User: The target is a histidine-specific methyltransferase SAM-dependent domain-containing protein from Fusarium oxysporum, possibly just one domain of it. How does this 72-residue minibinder sit on it?

Target: MDMPGEKVGISCSSTLTNFEPEKVLQILRDWSQVVDRLILGQHEPMREKELESSYHTPEFTEFMRGGWDKANELLGWKEFDDTRWTLKCKTTASPQCHKFHCTPLAQPRTEFSWFACYKYTMSEFQRIIQSSGWSVSKCYRDEKTRMSMYNIIPAQKTDAGSLEGTPLARHV

Starting design: MEELLEELLAELLEEVLRRYPGSDRESKIEAIMRDLLNFYKPVGPSFFDRFNPTFFIIINGNNFEFFVFETR

Modelled complex:
């Protein structure tokens, strides 16, 4: 039996926020081969108050420490803990990115990238979407939390009157 | 957690599709989007960084089903 319905990808947990723009483009292009529509959730750049309430919580600390536990498991010994390492967050702009690094206490100039969270503005994310062969049909934004949901559909080449042909051959 | 999020999404989809049985496709998508936004906004942005599954569904009229990509 054919699949007669519309195929929809739903990424409400912002799967794309862990990736830089070039990777986001590639993922969107890959998904365009499989689904007819995407519903994407994206939290916009944080203000200082939102950063404090989001990343400085016991729940987020436990999540980051879980990553240390996994790394220790792969190494076969307890390398990562608070006695030898510290977690630091640096924020960059354009696009906003919250980069988490592990730094050894014994080598405080050394930083290892651990985890990154990109927060794209609406215009930044729409630009990425448009570059990927998708277009934004609708965007709902919650002004209070600045969480946005995007309804995206395949971009059209040329809508009406599109003709195939060789224009140079015709002017002869 | 992905299994819990999948169950919550299924419940949301069932409610939206039942509530709007005569609506066109775009209106159903918009209702889904609004309900998803209302569900996720109280959990805050760090939740999205910790739990980020993507789900794929087929919507046909007032019904839906989940699907997975074929490998290769």
């Amino acid at each position: 039996m054919d699949m007669p319905g519309e195929k929809v990808g739903i990424s409400c947990s912002s799967t794309l926020t862990n990736f830089e723009p070039e990777k986001v483009l590639q993922i969107l292009r890959d998904w365009s081969q499989v689904v007819d529509r995407l519903i994407l959730g994206q939290h916009e750049p944080m203000r200082e108050k939102e950063l404090e309430s989001s990343y400085h919580t016991p729940e987020f600390t436990e999540f980051m420490r879980g990553g240390w536990d996994k790394a220790n498991e792969l190494l076969g010994w307890k390398e990562f803990d608070d006695t030898r390492w510290t977690l630091k967050c640096k924020t960059t702009a354009s696009p906003q990115c919250h980069k988490f690094h592990c730094t050894p206490l014994a080598q405080p100039r050394t930083e290892f990238s651990w985890f990154a969270c990109y927060k794209y503005t609406m215009s930044e994310f729409q630009r990425i979407i448009q570059s990927s062969g998708w277009s934004v049909s609708k965007c709902y934004r919650d002004e209070k939390t600045r969480m946005s949901m995007y309804n995206i559909i395949p971009a059209q080449k040329t809508d009406a009157g599109s003709l195939e042909g060789t224009p140079l051959a015709r002017h002869v | 957690m992905e299994e819990l999020l999948e169950e919550l999404l299924a419940e949301l989809l069932e409610e939206v599709l039942r509530r709007y049985p005569g609506s066109d496709r775009e209106s159903k998508i918009e209702a889904i989007m609004r309900d998803l936004l209302n569900f996720y906004k109280p959990v805050g942005p760090s939740f999205f960084d910790r739990f980020n599954p993507t789900f794929f569904i087929i919507i046909n009229g007032n019904n839906f089903e989940f699907f997975v990509f074929e490998t290769r």

Expert: All structures and outcomes here are computed, not measured. The binder's second helix lies across a target sheet, with Met33 and Leu37 against the target's Tyr140 and Met149. Its third helix reaches the target's Tyr55 and Phe60. A loop then follows the target's Ser11 to Asn18, leading into a strand that pairs with the target's Glu6, Val8 and Ile10.

User: The first trial changes the binder's phenylalanine 51 to tyrosine. This loop residue's backbone hydrogen-bonds to the target's Ser13. What happens?

Expert: The variant is inferior by the score, so the starting design remains the incumbent, the best so far. Tyr51 only grazes Ser13, and the binder's Phe67 and Phe69 lose target contacts. The hydroxyl may unsettle the loop in this setting.

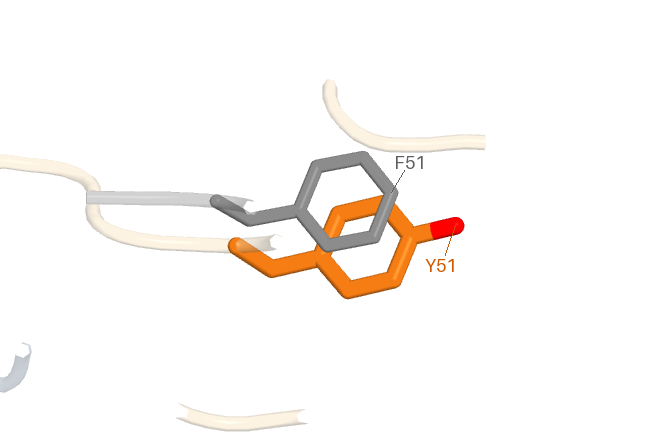
Phenylalanine 51 to tyrosine, old side chain gray and new orange; target residues, otherwise blue, are too distant to appear. These views use one predicted model apiece and draw its polar contacts as dashes; some don't hold up in repeat predictions, and the text doesn't count them.

User: What about glutamate 30 to aspartate, proline 45 to alanine and asparagine 52 to glutamate together? On the target, Glu30 hydrogen-bonds to Tyr140, Pro45 rests on His43 and Met46, and Asn52 touches Ser13 and bonds to Thr15 and Asn18.

Expert: Predicted binding is far weaker. No reliable pose emerges, and this trial cannot separate the three replacements.

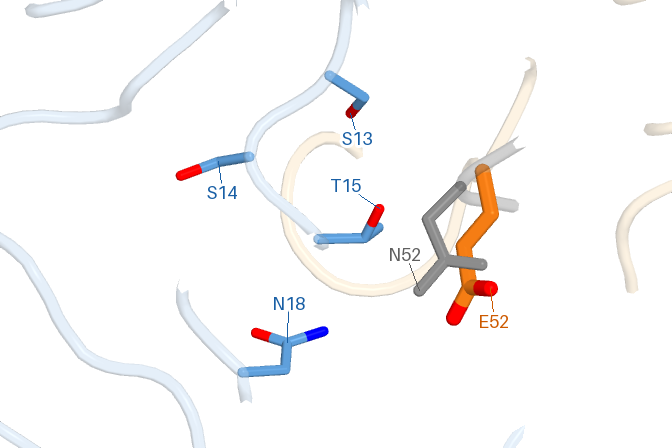
Asparagine 52 to glutamate, with target Ser13, Ser14, Thr15 and Asn18.

User: Tyr40, in the binder's second helix, lies against the target's Cys12. How does tyrosine 40 to lysine fare?

Expert: It is far inferior by the score. Lys40 finds no lasting partner, and the neighboring Lys41 loses its salt bridge to the target's Asp142. A flexible, charged chain probably cannot replace the ring's broad packing surface.

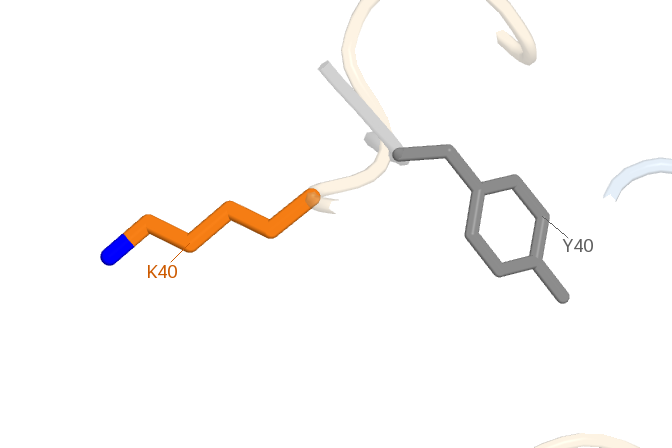
Tyrosine 40 to lysine, with the old binder laid onto the new pose and no target residue near enough to draw.

User: And glutamate 30 to arginine, where the second helix packs and bonds against the target's Tyr140?

Expert: The variant is predicted to bind far more weakly. Its placement is uncertain, but a long, positive side chain may be repelled by the target's nearby Lys138.

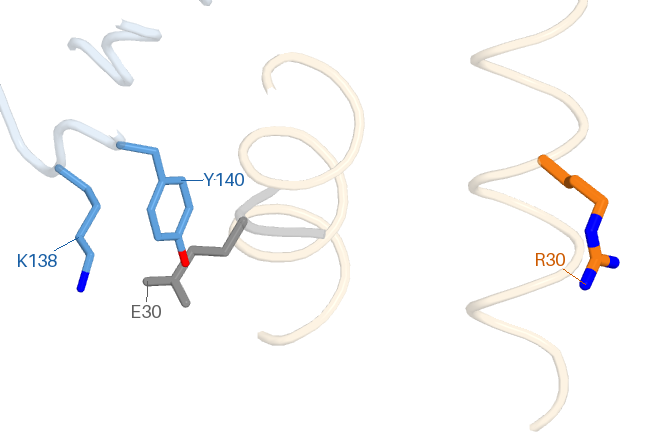
Glutamate 30 to arginine, laid onto the earlier pose, with target Lys138 and Tyr140.

User: One helical turn away, Glu26 forms a salt bridge with the target's Arg37 and a hydrogen bond with its Asn151. What does glutamate 26 to arginine do?

Expert: The result is far inferior by the score, with no dependable pose. The replacement likely turns attraction to Arg37 into repulsion.

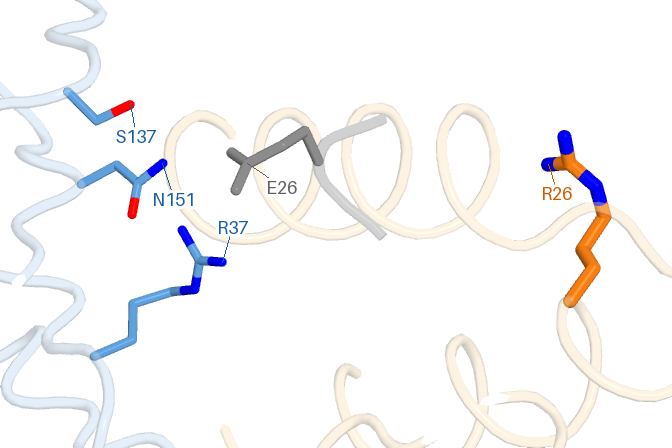
Glutamate 26 to arginine, laid onto the earlier pose, with target Arg37, Ser137 and Asn151.

User: What about glutamate 26 to tyrosine, at that same salt bridge?

Expert: Much weaker binding is predicted, again without a trustworthy pose. Since a neutral replacement also fares badly, the acid's pairing with the target's Arg37 probably matters in itself.

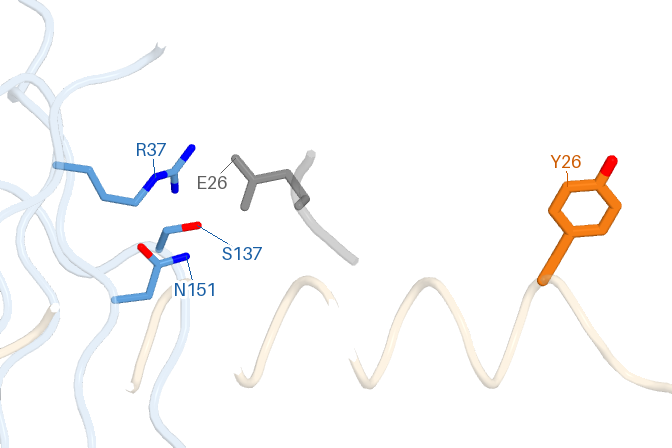
Glutamate 26 to tyrosine, laid onto the earlier pose, with target Arg37, Ser137 and Asn151.

User: How about tyrosine 40 to histidine, at the contact with the target's Cys12?

Expert: By the score it is far inferior, and the complex is not confidently placed. Histidine is aromatic but smaller and more polar. Together with lysine, it suggests that this spot prefers a large, mostly nonpolar ring.

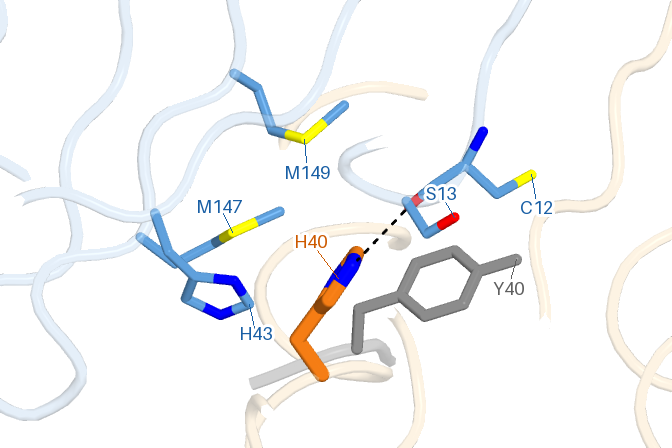
Tyrosine 40 to histidine, with target Cys12, Ser13, His43, Met147 and Met149.

User: In the binder's strand, Ile57 pairs its backbone with the target's Val8 and packs against Val8 and Ile10. What follows from isoleucine 57 to phenylalanine?

Expert: The two are about level by the score, so the incumbent stays. Phe57 keeps those contacts, although the binder's Ile59 shifts its packing from the target's Val8 to Glu6. Either hydrophobic side chain apparently covers this patch.

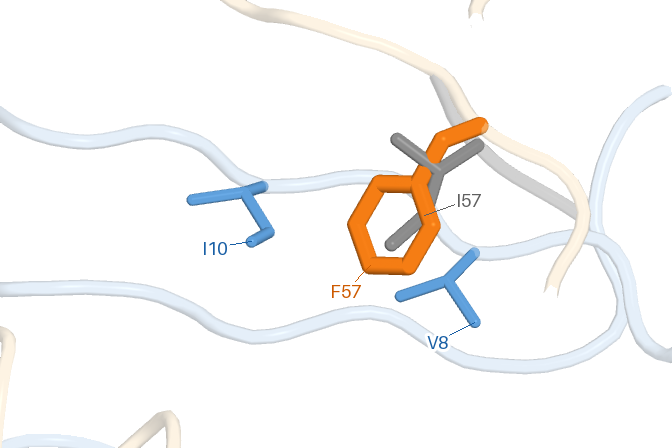
Isoleucine 57 to phenylalanine, with target Val8 and Ile10.

User: What about glutamate 30 to aspartate alone, against the target's Tyr140?

Expert: This design is predicted to bind more tightly and becomes the incumbent. Asp30 keeps the packing and hydrogen bond with Tyr140 and adds a salt bridge to the target's Lys138. The shorter chain seems to position its charge better. That points to the replacements at binder positions 45 and 52, singly or jointly, as the trouble in the earlier combination.

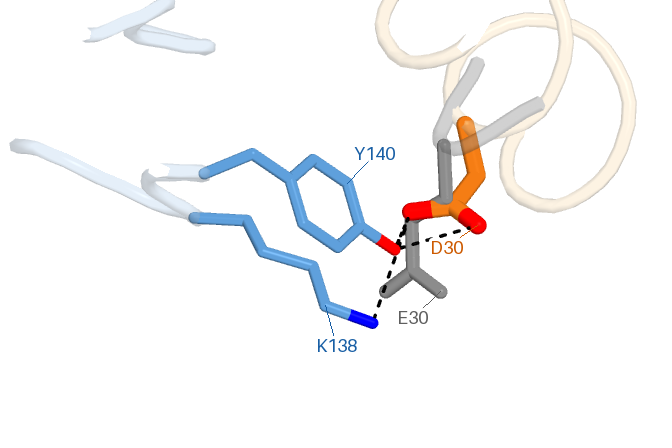
Glutamate 30 to aspartate, with target Lys138 and Tyr140.

User: The binder's Ile59 pairs its backbone with the target's Glu6 and touches its Val8. How does isoleucine 59 to glutamate compare?

Expert: It is far inferior by the score. The backbone pairing survives, but the Val8 contact goes, as does the neighboring Asn60's contact with the target's Gly5. Glutamate favors strands less than isoleucine does, and its charge may be unwelcome beside Glu6.

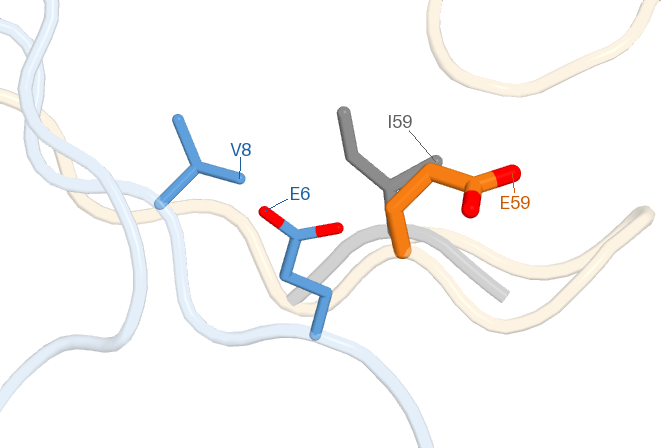
Isoleucine 59 to glutamate, with target Glu6 and Val8.

User: And aspartate 30 to tryptophan, at the bonds to the target's Lys138 and Tyr140?

Expert: Predicted binding weakens greatly, and no convincing pose remains. Tryptophan cannot form the salt bridge and may crowd the site. Across the variants here, a small acid seems to suit best.

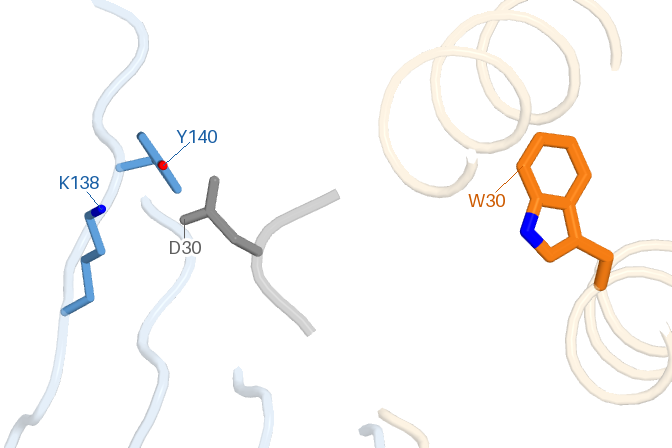
Aspartate 30 to tryptophan, laid onto the earlier pose, with target Lys138 and Tyr140.

User: Gly44, in the loop before the binder's third helix, just brushes the target's His43. What about glycine 44 to leucine?

Expert: The variant is superior by the score and takes over as incumbent. Leu44 only skims the target's Ser54 and Thr57. The binder's Asp49 gains a hydrogen bond to the target's Asn18 but loses its salt bridge to Lys119. These contacts do not clearly explain the gain; leucine may stiffen the loop.

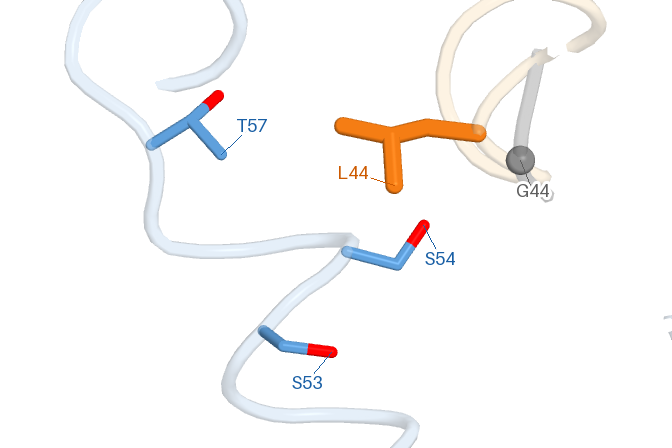
Glycine 44 to leucine, with target Ser53, Ser54 and Thr57.

User: Next come phenylalanine 51 to tyrosine, proline 53 to isoleucine and isoleucine 58 to glutamate. In the incumbent, Phe51 has no stable contact, Pro53 grazes the target's Ile10 and Ser11, and Ile58 rests on its Gly5. What is the outcome?

Expert: Tighter binding is predicted, and all three enter the incumbent. Tyr51's backbone bonds to the target's Ser14, and Ile53's to Ser11, Ser13 and Thr15. Glu58 bonds to the backbone of the target's Gly5 and touches Lys7. Removing proline frees a backbone NH, which may help the loop fit, but no single replacement can be credited. Tyr51 alone was inferior in the starting design, so either context matters or its companions outweigh it.

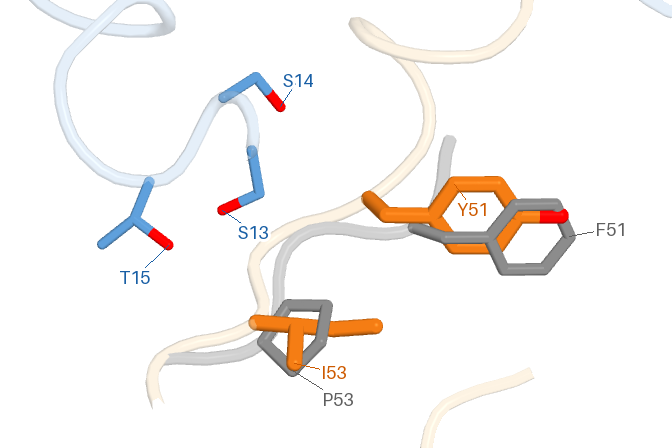
Proline 53 to isoleucine and phenylalanine 51 to tyrosine, with target Ser13, Ser14 and Thr15.

User: Lys41, ending the second helix, forms a salt bridge with the target's Asp142 and both touches and backbone-bonds to its Thr145. What does lysine 41 to arginine do?

Expert: It is predicted to bind more weakly. Arg41 keeps the salt bridge but loses Thr145, so the bulkier tip may fit less well despite having the same charge.

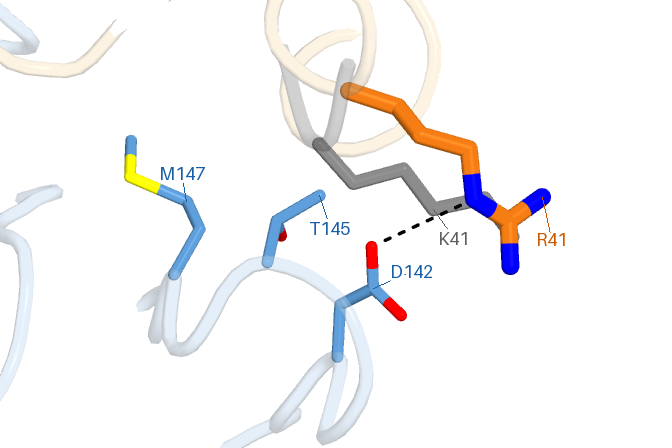
Lysine 41 to arginine, with target Asp142, Thr145 and Met147.

User: Pro45, opening the third helix, now nestles among the target's His43, Met46, Leu51 and Ser54. What about proline 45 to lysine?

Expert: That is far inferior by the score. Lys45 retains only His43, and the binder's Tyr40 and Ser46 also lose packing. Proline's compact, rigid ring probably both fills this hollow and sets the start of the helix.

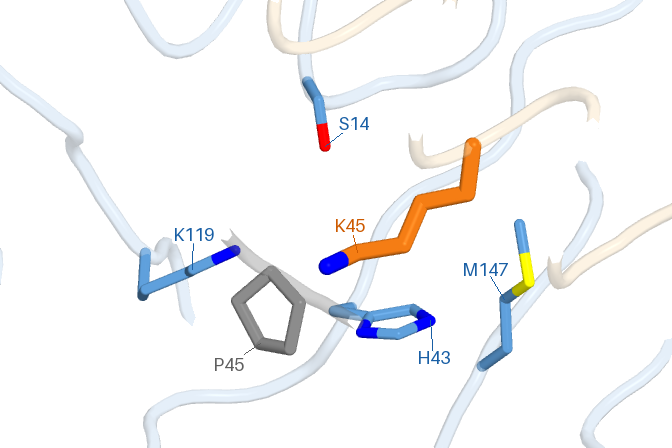
Proline 45 to lysine, with the old binder laid onto the new pose and target Ser14, His43, Lys119 and Met147.

User: Consider arginine 50 to serine, threonine 54 to asparagine and isoleucine 59 to aspartate together. On the target, Arg50 lies against Phe60 and Phe63, Thr54 bonds to Ser11 and Thr15 and touches Trp31, and Ile59 pairs with Glu6.

Expert: The combination is predicted to bind much more weakly. Ser50 loses Phe60, Asn54 keeps only Ser11, and Asp59 retains the backbone pairing. Reduced aromatic packing and another acid beside the target's Glu6 are plausible causes, though their shares are unknown.

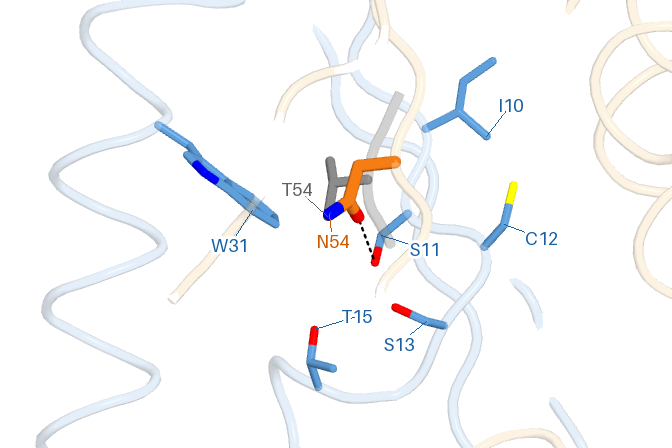
Threonine 54 to asparagine, with target Ile10, Ser11, Cys12, Ser13, Thr15 and Trp31.

User: What about proline 45 to alanine, asparagine 52 to glutamate and phenylalanine 64 to tyrosine? Pro45 occupies that hollow, Asn52 bonds to the target's Ser14, Thr15 and Asn18, and Phe64, in the second strand, has no regular target contact.

Expert: By the score, this variant is far inferior. Ala45 loses its hold on the hollow, Glu52 merely touches Thr15, and Tyr64 stays clear of the target. Unlike asparagine, glutamate's charged side chain cannot donate hydrogen bonds. Positions 45 and 52 are again suspect, but neither is isolated.

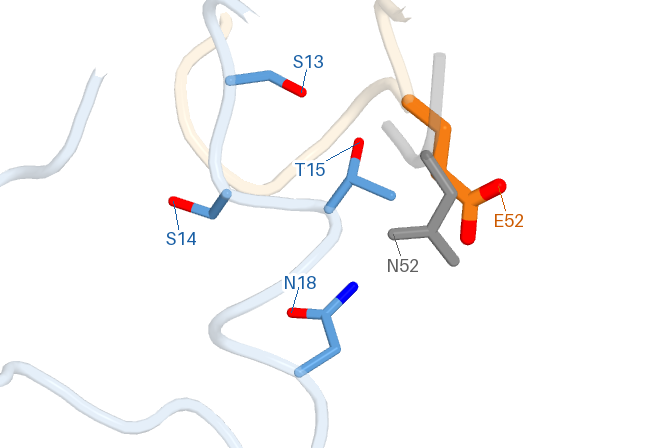
Asparagine 52 to glutamate, with target Ser13, Ser14, Thr15 and Asn18.

User: Which design is best overall?

Expert: The incumbent carrying Asp30, Leu44, Tyr51, Ile53 and Glu58. It is far superior to the start by the score, with a confidently predicted interface.

Final design: MEELLEELLAELLEEVLRRYPGSDRESKIDAIMRDLLNFYKPVLPSFFDRYNITFFIEINGNNFEFFVFETR

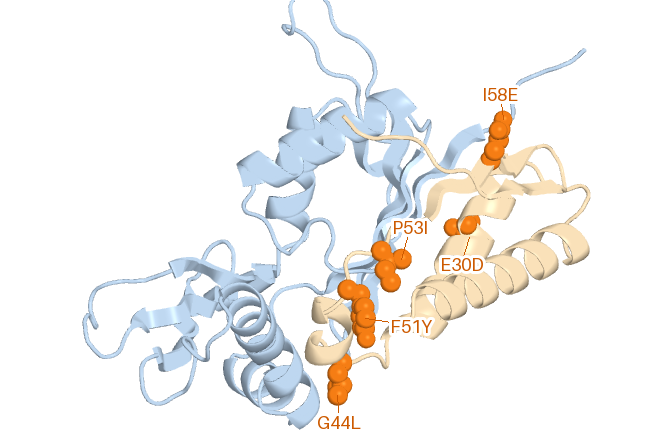
The final complex, target pale blue and binder pale orange, with side chains that differ from the start as orange spheres.

User: What does this target want from a binder?

Expert: Along the second helix, the predictions favor acids at binder positions 26 and 30, facing the target's Arg37 and Lys138, with aspartate preferred at 30. They also favor Tyr40 against the target's Cys12 and Met147, and Lys41 beside its Asp142. The binder's Met33 and Leu37 supply hydrophobic packing, though neither is varied here.

Further along, they favor leucine over glycine at 44, proline at 45, and a hydrophobic strand residue at 57. The binder's Tyr51, Ile53 and Glu58 are supported only as a set. Keeping Arg50 for packing and Asn52 and Thr54 for hydrogen bonds looks prudent, on evidence from combined replacements.

The predictions disfavor positive or aromatic side chains at binder positions 26 and 30, lysine or histidine at 40, arginine at 41, lysine at 45, and an acid at 59, where the binder's strand pairs with the target's Glu6.